# Minibinder substitutions against Mediator subunit 18

The target was Mediator of RNA polymerase II transcription subunit 18, from Protostomia.

Target sequence: MEDLDDSAKASLGHSSGALARSALRSATRRNKHGASASVLIYNGATPLEVRLEEDEEDIDLTEYLLQGSVLDSSKDVLIHRLRGLADNVDEQVETFQDRERVLTLGPVSGQTLTLYVRQAMDVRPGMDQSDTPWTMRYIGQPELGDKSRPTVLRNSIDVGCTPNVLEFLSEMGFKQDYEFMCKGLMFRKGRMKILVYKVYKNKTADNWEPLSMSHVVELSVLAPQGHDAVAEDVRNFAEQLKPLVQLEKTDYRRL

Starting binder: QKLSFKDLEDFIKRFMRFIKRADKEFLKAIKEGKISEEDIAEALVNDPEMQKFFERMFRLFFKKGKGDKSDYEDEIEKFVYRIFFKN

A model of the two together, with the target as the first chain:
């Protein structure tokens, strides 16, 4: 029998209605090995169990990445090649415009923790500003490896969130280091994502100016670690884009 | 503070993994009509492991002292809605 102590009385101030007083509670269980946990949510007669398994089911994905750039004057030739190589060639190429904030915490022991908060900026008819997608991203240290490794590898954790994430992170002590806007095209080939975009800096009061006379080109795949065939597929696709763009292993911070 | 960079990074990664898992499981349960957003927020506020997680976060990252349990519960609820649910 699980007792609700005085916390049940205190929690009645959080909501109104009969269900809030019907012994809403949770319990966390761990197995003998400590590898998993569950939260039980009681809403009336039948408990609902929500499994929260931190370590065994939270496999971090690895980003297999090559990057390069192409002059603005040459981007249309590259785009034409990509339309012939990518999937779904009969439809309009997907566009994107994302504002990305680079947030930092620290230094702690001489190091700085960085999170990337991305906000989609295109508002479509019937879409509210609050409905645009927001994501928060952690990127681990990139691994370039030796010449035999086809791509950069880096650990990546991406989560969907709300615009209120900025206030949350600020309260944790994160501060905005810089921001940029990316506007461009996205192509797909199987699991591979191909981006061709221009980077803008916020000059004053949302007056965005191009950073350079070039477009960034990125090839990436998200997959579990140890998938060497994925890295080769990325390299092979990059070879099909030569000489229009030279894609390389790079240790870029995202701009 | 006594946190090393590795401890800080591990804390943030665990936090983000939790958000990713919880978002998946909680949104599924809401779409199936089994629970409401309020039910989930209340369950998380009262979960002992979540309380320990947020208490550590508040003590380590907030300059203003938060010693009262009711203050933590209100702040946890606000953060749950900031991360998981649109207003």

All structures and binding effects described here came from computation, not experiment.

## A22->N, F62->Y and K69->L

Binder A22 grazed target L52, F62 lay against target E171, and K69 had no lasting contact. When all three substitutions were made, predicted binding fell sharply. The variant could not be placed reliably on the target, leaving the cause unclear. The starting binder remained the working design.

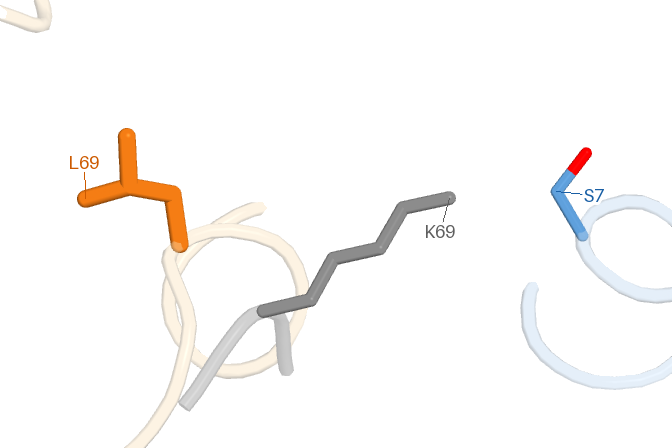
K69->L near target S7, with the variant laid onto the earlier pose (old side chain gray, new orange, target residues blue). These views use one predicted model apiece and draw its polar contacts as dashes; only those that persist from model to model count as bonds in the text.

## L8->Y and E9->M

In the binder's first helix, L8 touched target L105 and L113, while E9 touched target L113 and hydrogen-bonded to Y138. With both substitutions, modelled binding weakened greatly, and they were dropped. No reliable pose emerged. Tyrosine may have crowded the leucine patch, or methionine may have been a poor replacement for a hydrogen-bond acceptor.

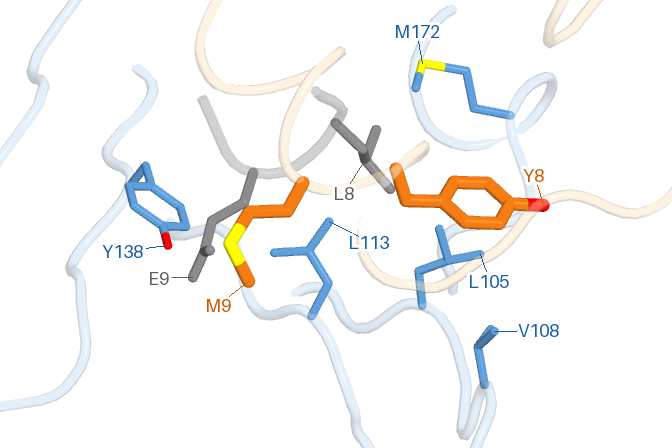
L8->Y and E9->M with target L105, V108, L113, Y138 and M172.

## R17->K and E75->L

Binder R17 touched target D58 and formed a salt bridge with D60. E75, in the fourth helix, sat near the like-charged target E171. Compared with the working design, this pair produced tighter predicted binding and was carried forward.

In a shifted pose, K17 kept the salt bridge and reached target I59 and I157, while L75 met target F168. Trading charge repulsion for a nonpolar contact plausibly helped, though neither substitution was tested alone.

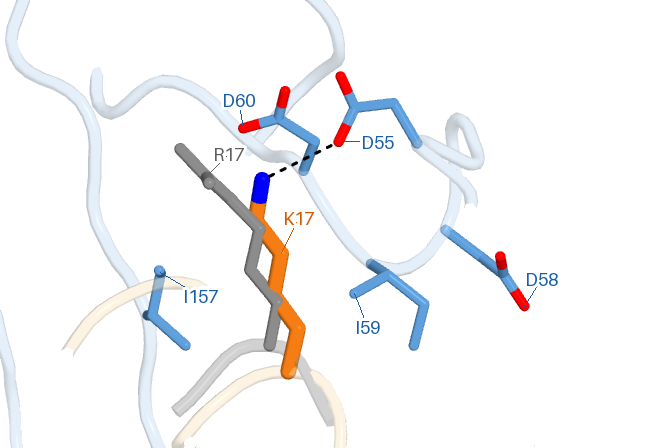
R17->K with target D58, I59, D60 and I157.

## D47->A, M50->L and F53->D

Binder loop residue D47 touched target V39. In the third helix, M50 touched target V39 and L52, and F53 also met L52. Once the binder took on these substitutions, the computed result was a large loss of binding, so they were discarded.

The pose moved, A47 only brushed target T28 and V39, and L50 and D53 lost contact. Stripping nonpolar cover from target V39 and L52 was a likely cause.

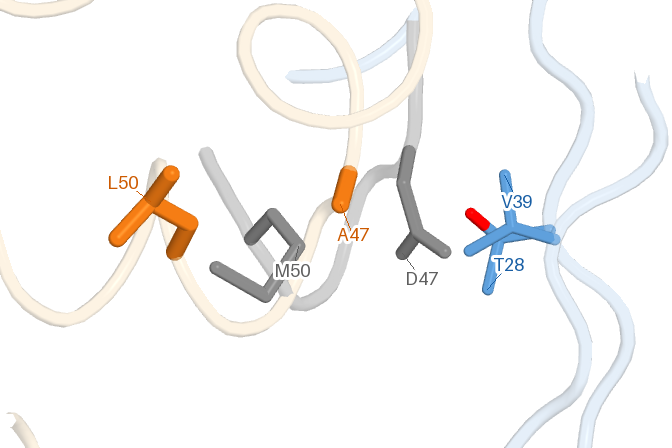
D47->A and M50->L near target T28 and V39, with the old binder laid onto the new pose.

## R14->V and D47->K

Binder R14, in the first helix, formed a salt bridge with target E53, and D47 rested against target V39. Set against the working design, this variant was predicted to be a much weaker binder and was not kept.

V14 made no lasting contact, while K47 still reached target V39 in an altered pose. Removing the positive charge at 14 or reversing the charge at 47 could have been responsible.

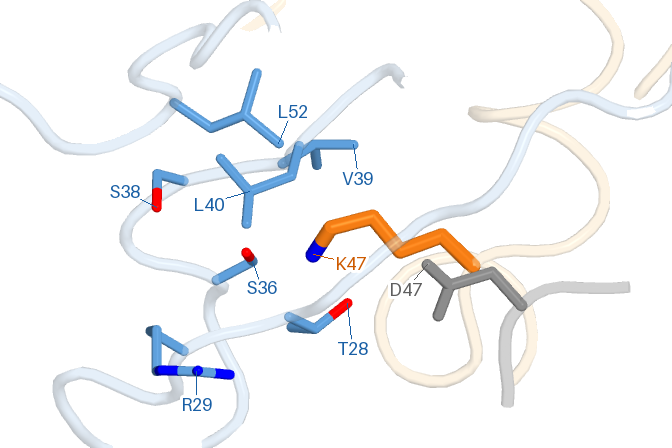
D47->K with target T28, R29, S38, V39 and L52.

## F53->K

Binder F53 lay against target L52. The variant's predicted affinity sank far below that of the working design, which kept its phenylalanine.

K53 did not engage the target, and the binder shifted, losing first-helix contacts with target F174, N155 and V159. Since aspartate had also featured in a weaker design, this position appeared to need a nonpolar side chain to cover the leucine and steady the pose.

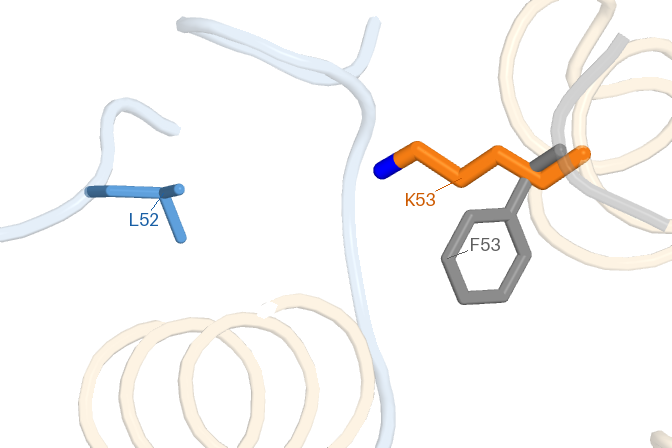
F53->K beside target L52.

## R14->K

Binder R14 was salt-bridged to target E53. When lysine replaced it, predicted binding went up, and this became the working design.

K14 held no consistent target contact in this model, so the contacts did not explain the gain. Unlike valine, lysine did preserve the positive charge near target E53.

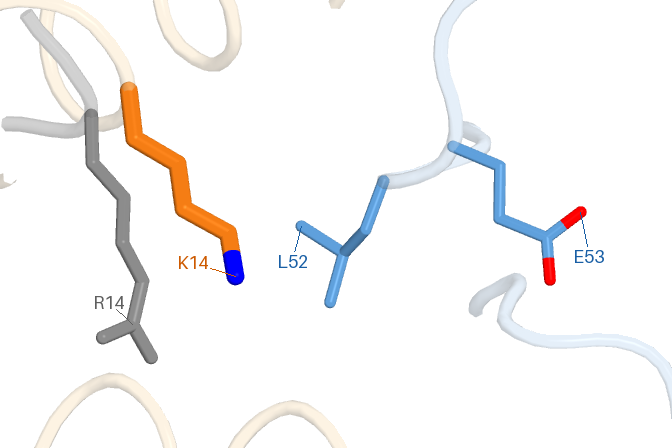
R14->K with target L52 and E53.

## I35->Y, E38->R and F61->W

Binder loop residue I35 touched target L48, E38 in the second helix grazed target R21, and F61 in the third lay against target L105 and M172. With these substitutions, computed binding weakened markedly, and none was retained.

Y35 hydrogen-bonded to the backbone of target I41 and T46, W61 to that of target M172, and R38 made no contact. However, the pose shifted and contacts with target I41, A37 and L52 were lost elsewhere. The larger rings may have displaced the binder, outweighing their new hydrogen bonds.

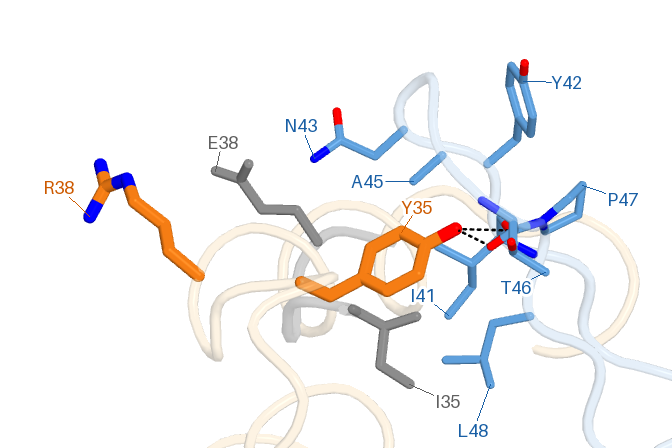
I35->Y and E38->R near target I41, N43, T46 and L48.

## S4->T, M16->L and A29->L

Binder S4 and A29 lightly touched target V108 and L48, respectively. M16, in the first helix, spanned target M136, R137, Y138, I157 and V159. The three substitutions produced predicted binding about equivalent to the working design's and were not adopted.

T4 and L29 remained marginal, while L16 kept all of methionine's partners except target R137. Leucine apparently supplied enough nonpolar bulk, although contacts gained and lost as the pose shifted may also have balanced out.

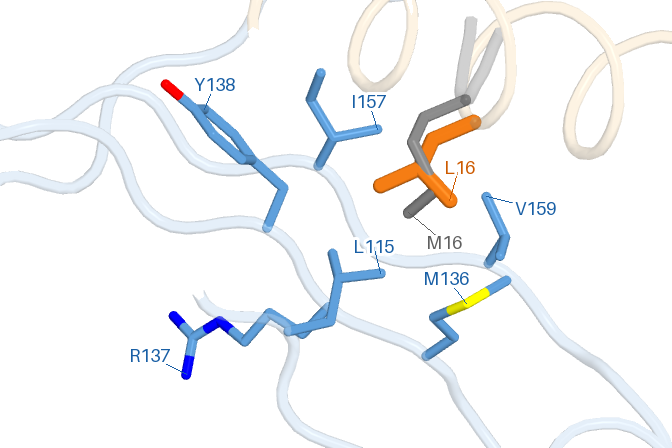
M16->L with target M136, R137, Y138, I157 and V159.

## D23->Q, R56->K and G65->L

Binder D23, in the first helix, just reached target G160, while R56 and G65 had no lasting contacts. When the binder took on these substitutions, the result was an improvement in modelled binding, and all three joined the working design.

Q23 hydrogen-bonded to the backbone of target G160, and in the adjusted pose binder F18 and I35 gained contacts with target V39 and I41, respectively. A longer, neutral amide plausibly suited the exposed backbone, but K56 and L65, though still out of contact, could have contributed indirectly.

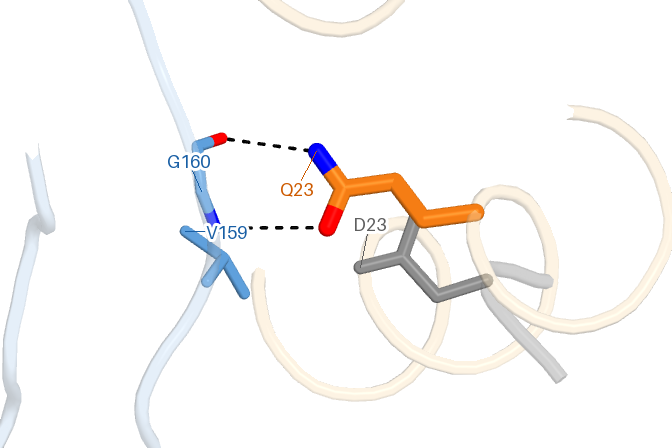
D23->Q with target V159 and G160.

## I19->Q, I35->A and D39->E

Binder I19, in the first helix, touched target V159, I35 covered target I41, N43 and L48, and D39 grazed target I41. Against the working design, this variant was a far weaker predicted binder and was set aside.

Q19 still met target V159 and added a hydrogen bond to the G160 backbone, but A35 only skimmed target N43, E39 lost contact, and the pose moved. Reduced nonpolar bulk at 19 and 35 offered a likely explanation.

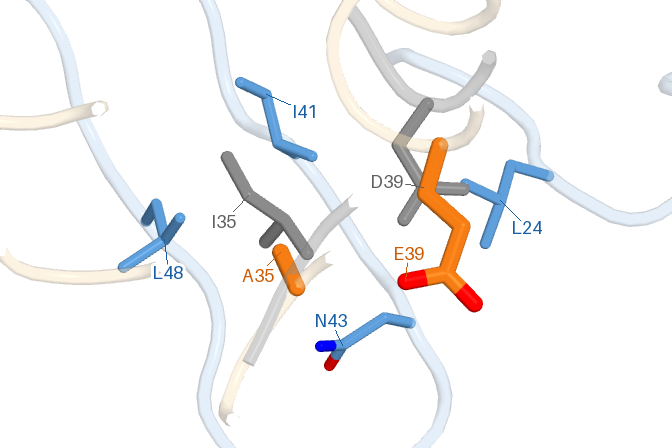
D39->E and I35->A with target L24, I41, N43 and L48.

## D7->E, I19->Q and K78->L

Binder D7 had no regular partner, I19 touched target V159, and K78, in the fourth helix, formed a salt bridge with target E171. The variant's expected affinity dropped well below the working design's, so it was not kept.

Q19 stayed against target V159, but E7 and L78 made no contact, and the pose changed. Losing the salt bridge may have hurt, as may placing a polar amide against valine. I19->Q had now appeared in two weaker designs, though never alone.

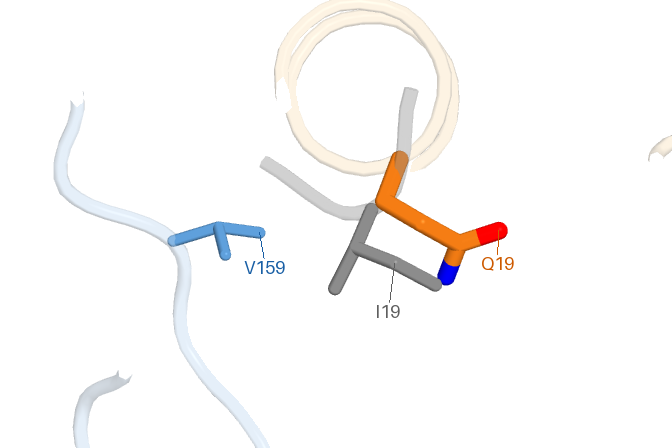
I19->Q beside target V159.

## I12->M and R21->V

In the binder's first helix, I12 touched target L113, while R21 hydrogen-bonded to the backbone of target R51 and L52 and salt-bridged to D58. When both were replaced, computed binding went down steeply, and the working design stood.

M12 reached further, adding target L115, M172 and F174, whereas V21 touched only target I59. Binder F18 also left target V39 and V50 as the pose shifted. Losing arginine's polar network may have cost more than methionine gained.

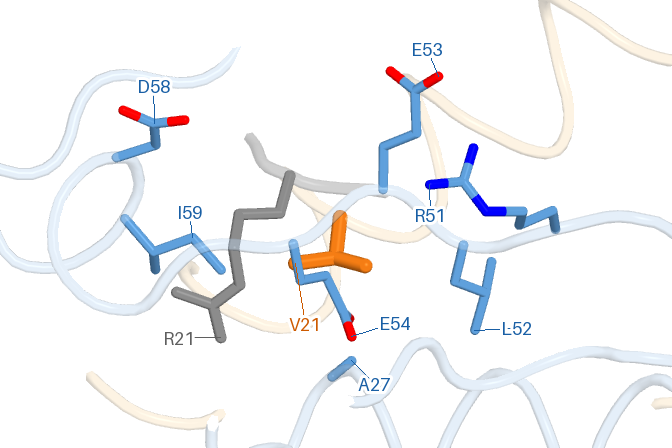
R21->V with target R51, L52, D58 and I59.

## E37->K

Binder E37, in the second helix, formed a salt bridge with target K9. With E37->K, predicted binding held roughly steady, and the substitution was not carried forward.

K37 made no lasting contact, while binder K17 gained a salt bridge with target E54. The original bridge was perhaps dispensable, or its loss was offset.

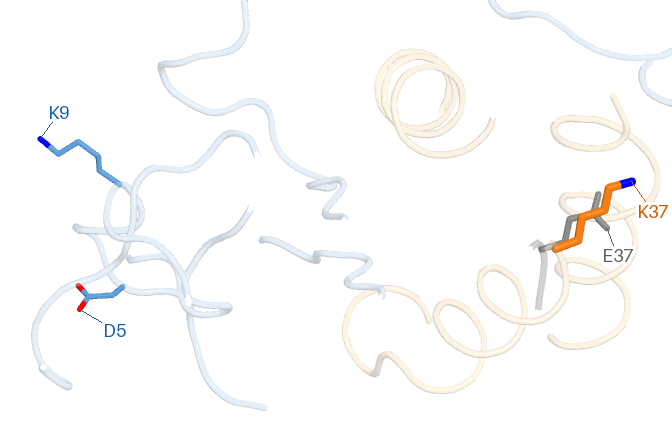
E37->K with target D5 and K9.

## Y81->E and F85->A

Near the binder's C-terminus, Y81 brushed target K9 and F85 had no consistent contact. Compared with the working design, the pair produced much looser predicted binding and was dropped.

Neither new residue engaged the target, and the binder adopted a different pose. Direct contacts did not account for this, but the aromatic rings may have supported the binder's own fold.

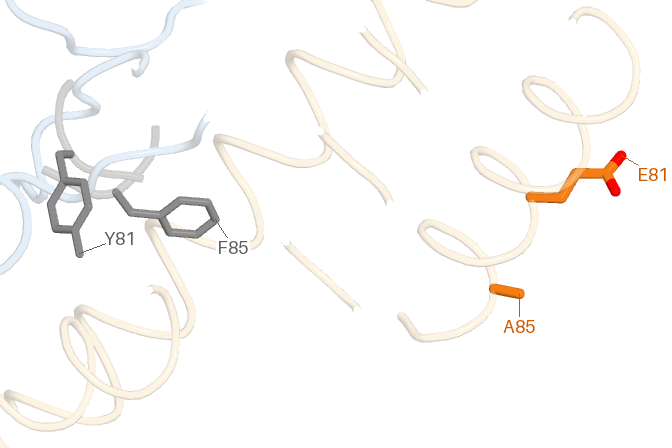
Y81->E and F85->A, with the old binder laid onto the new pose and no target residue close enough to draw.

## Final design

The best design carried R14->K, R17->K, D23->Q, R56->K, G65->L and E75->L. It had a confidently modelled interface and far better predicted binding than the starting binder.

Final binder: QKLSFKDLEDFIKKFMKFIKRAQKEFLKAIKEGKISEEDIAEALVNDPEMQKFFEKMFRLFFKKLKGDKSDYEDLIEKFVYRIFFKN

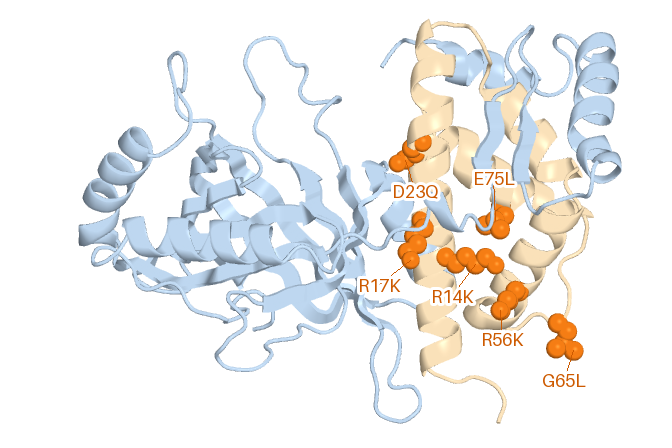
The final complex, with the target pale blue, the binder pale orange and the substituted side chains as orange spheres.

## What the predictions favored

The predictions favored broad nonpolar coverage. Binder F5, L8 and I12 lay along target V108 and L113, while M16 and I19 covered the patch around target V159, with leucine apparently tolerated at 16. Binder F18, F26, I35, M50 and F53 shared target V39, I41, L48, V50 and L52. Binder M57, F61, L75 and F79 covered target F168 and M172.

Around these patches, the models favored positive side chains at binder 14, 17, 21 and 78, facing target E53, D60, D58 and E171, respectively. K14 formed its salt bridge in the final model. Hydrogen-bonding side chains suited binder 9 and 23, opposite target Y138 and G160.

The clearest thing to avoid was a charge at binder 53. Evidence from combined substitutions also argued against an acid near target E171, glutamine at binder 19, a much larger or smaller residue at 35, and removing R21 or the C-terminal aromatics. New hydrogen bonds did not ensure better predicted binding when existing contacts were lost.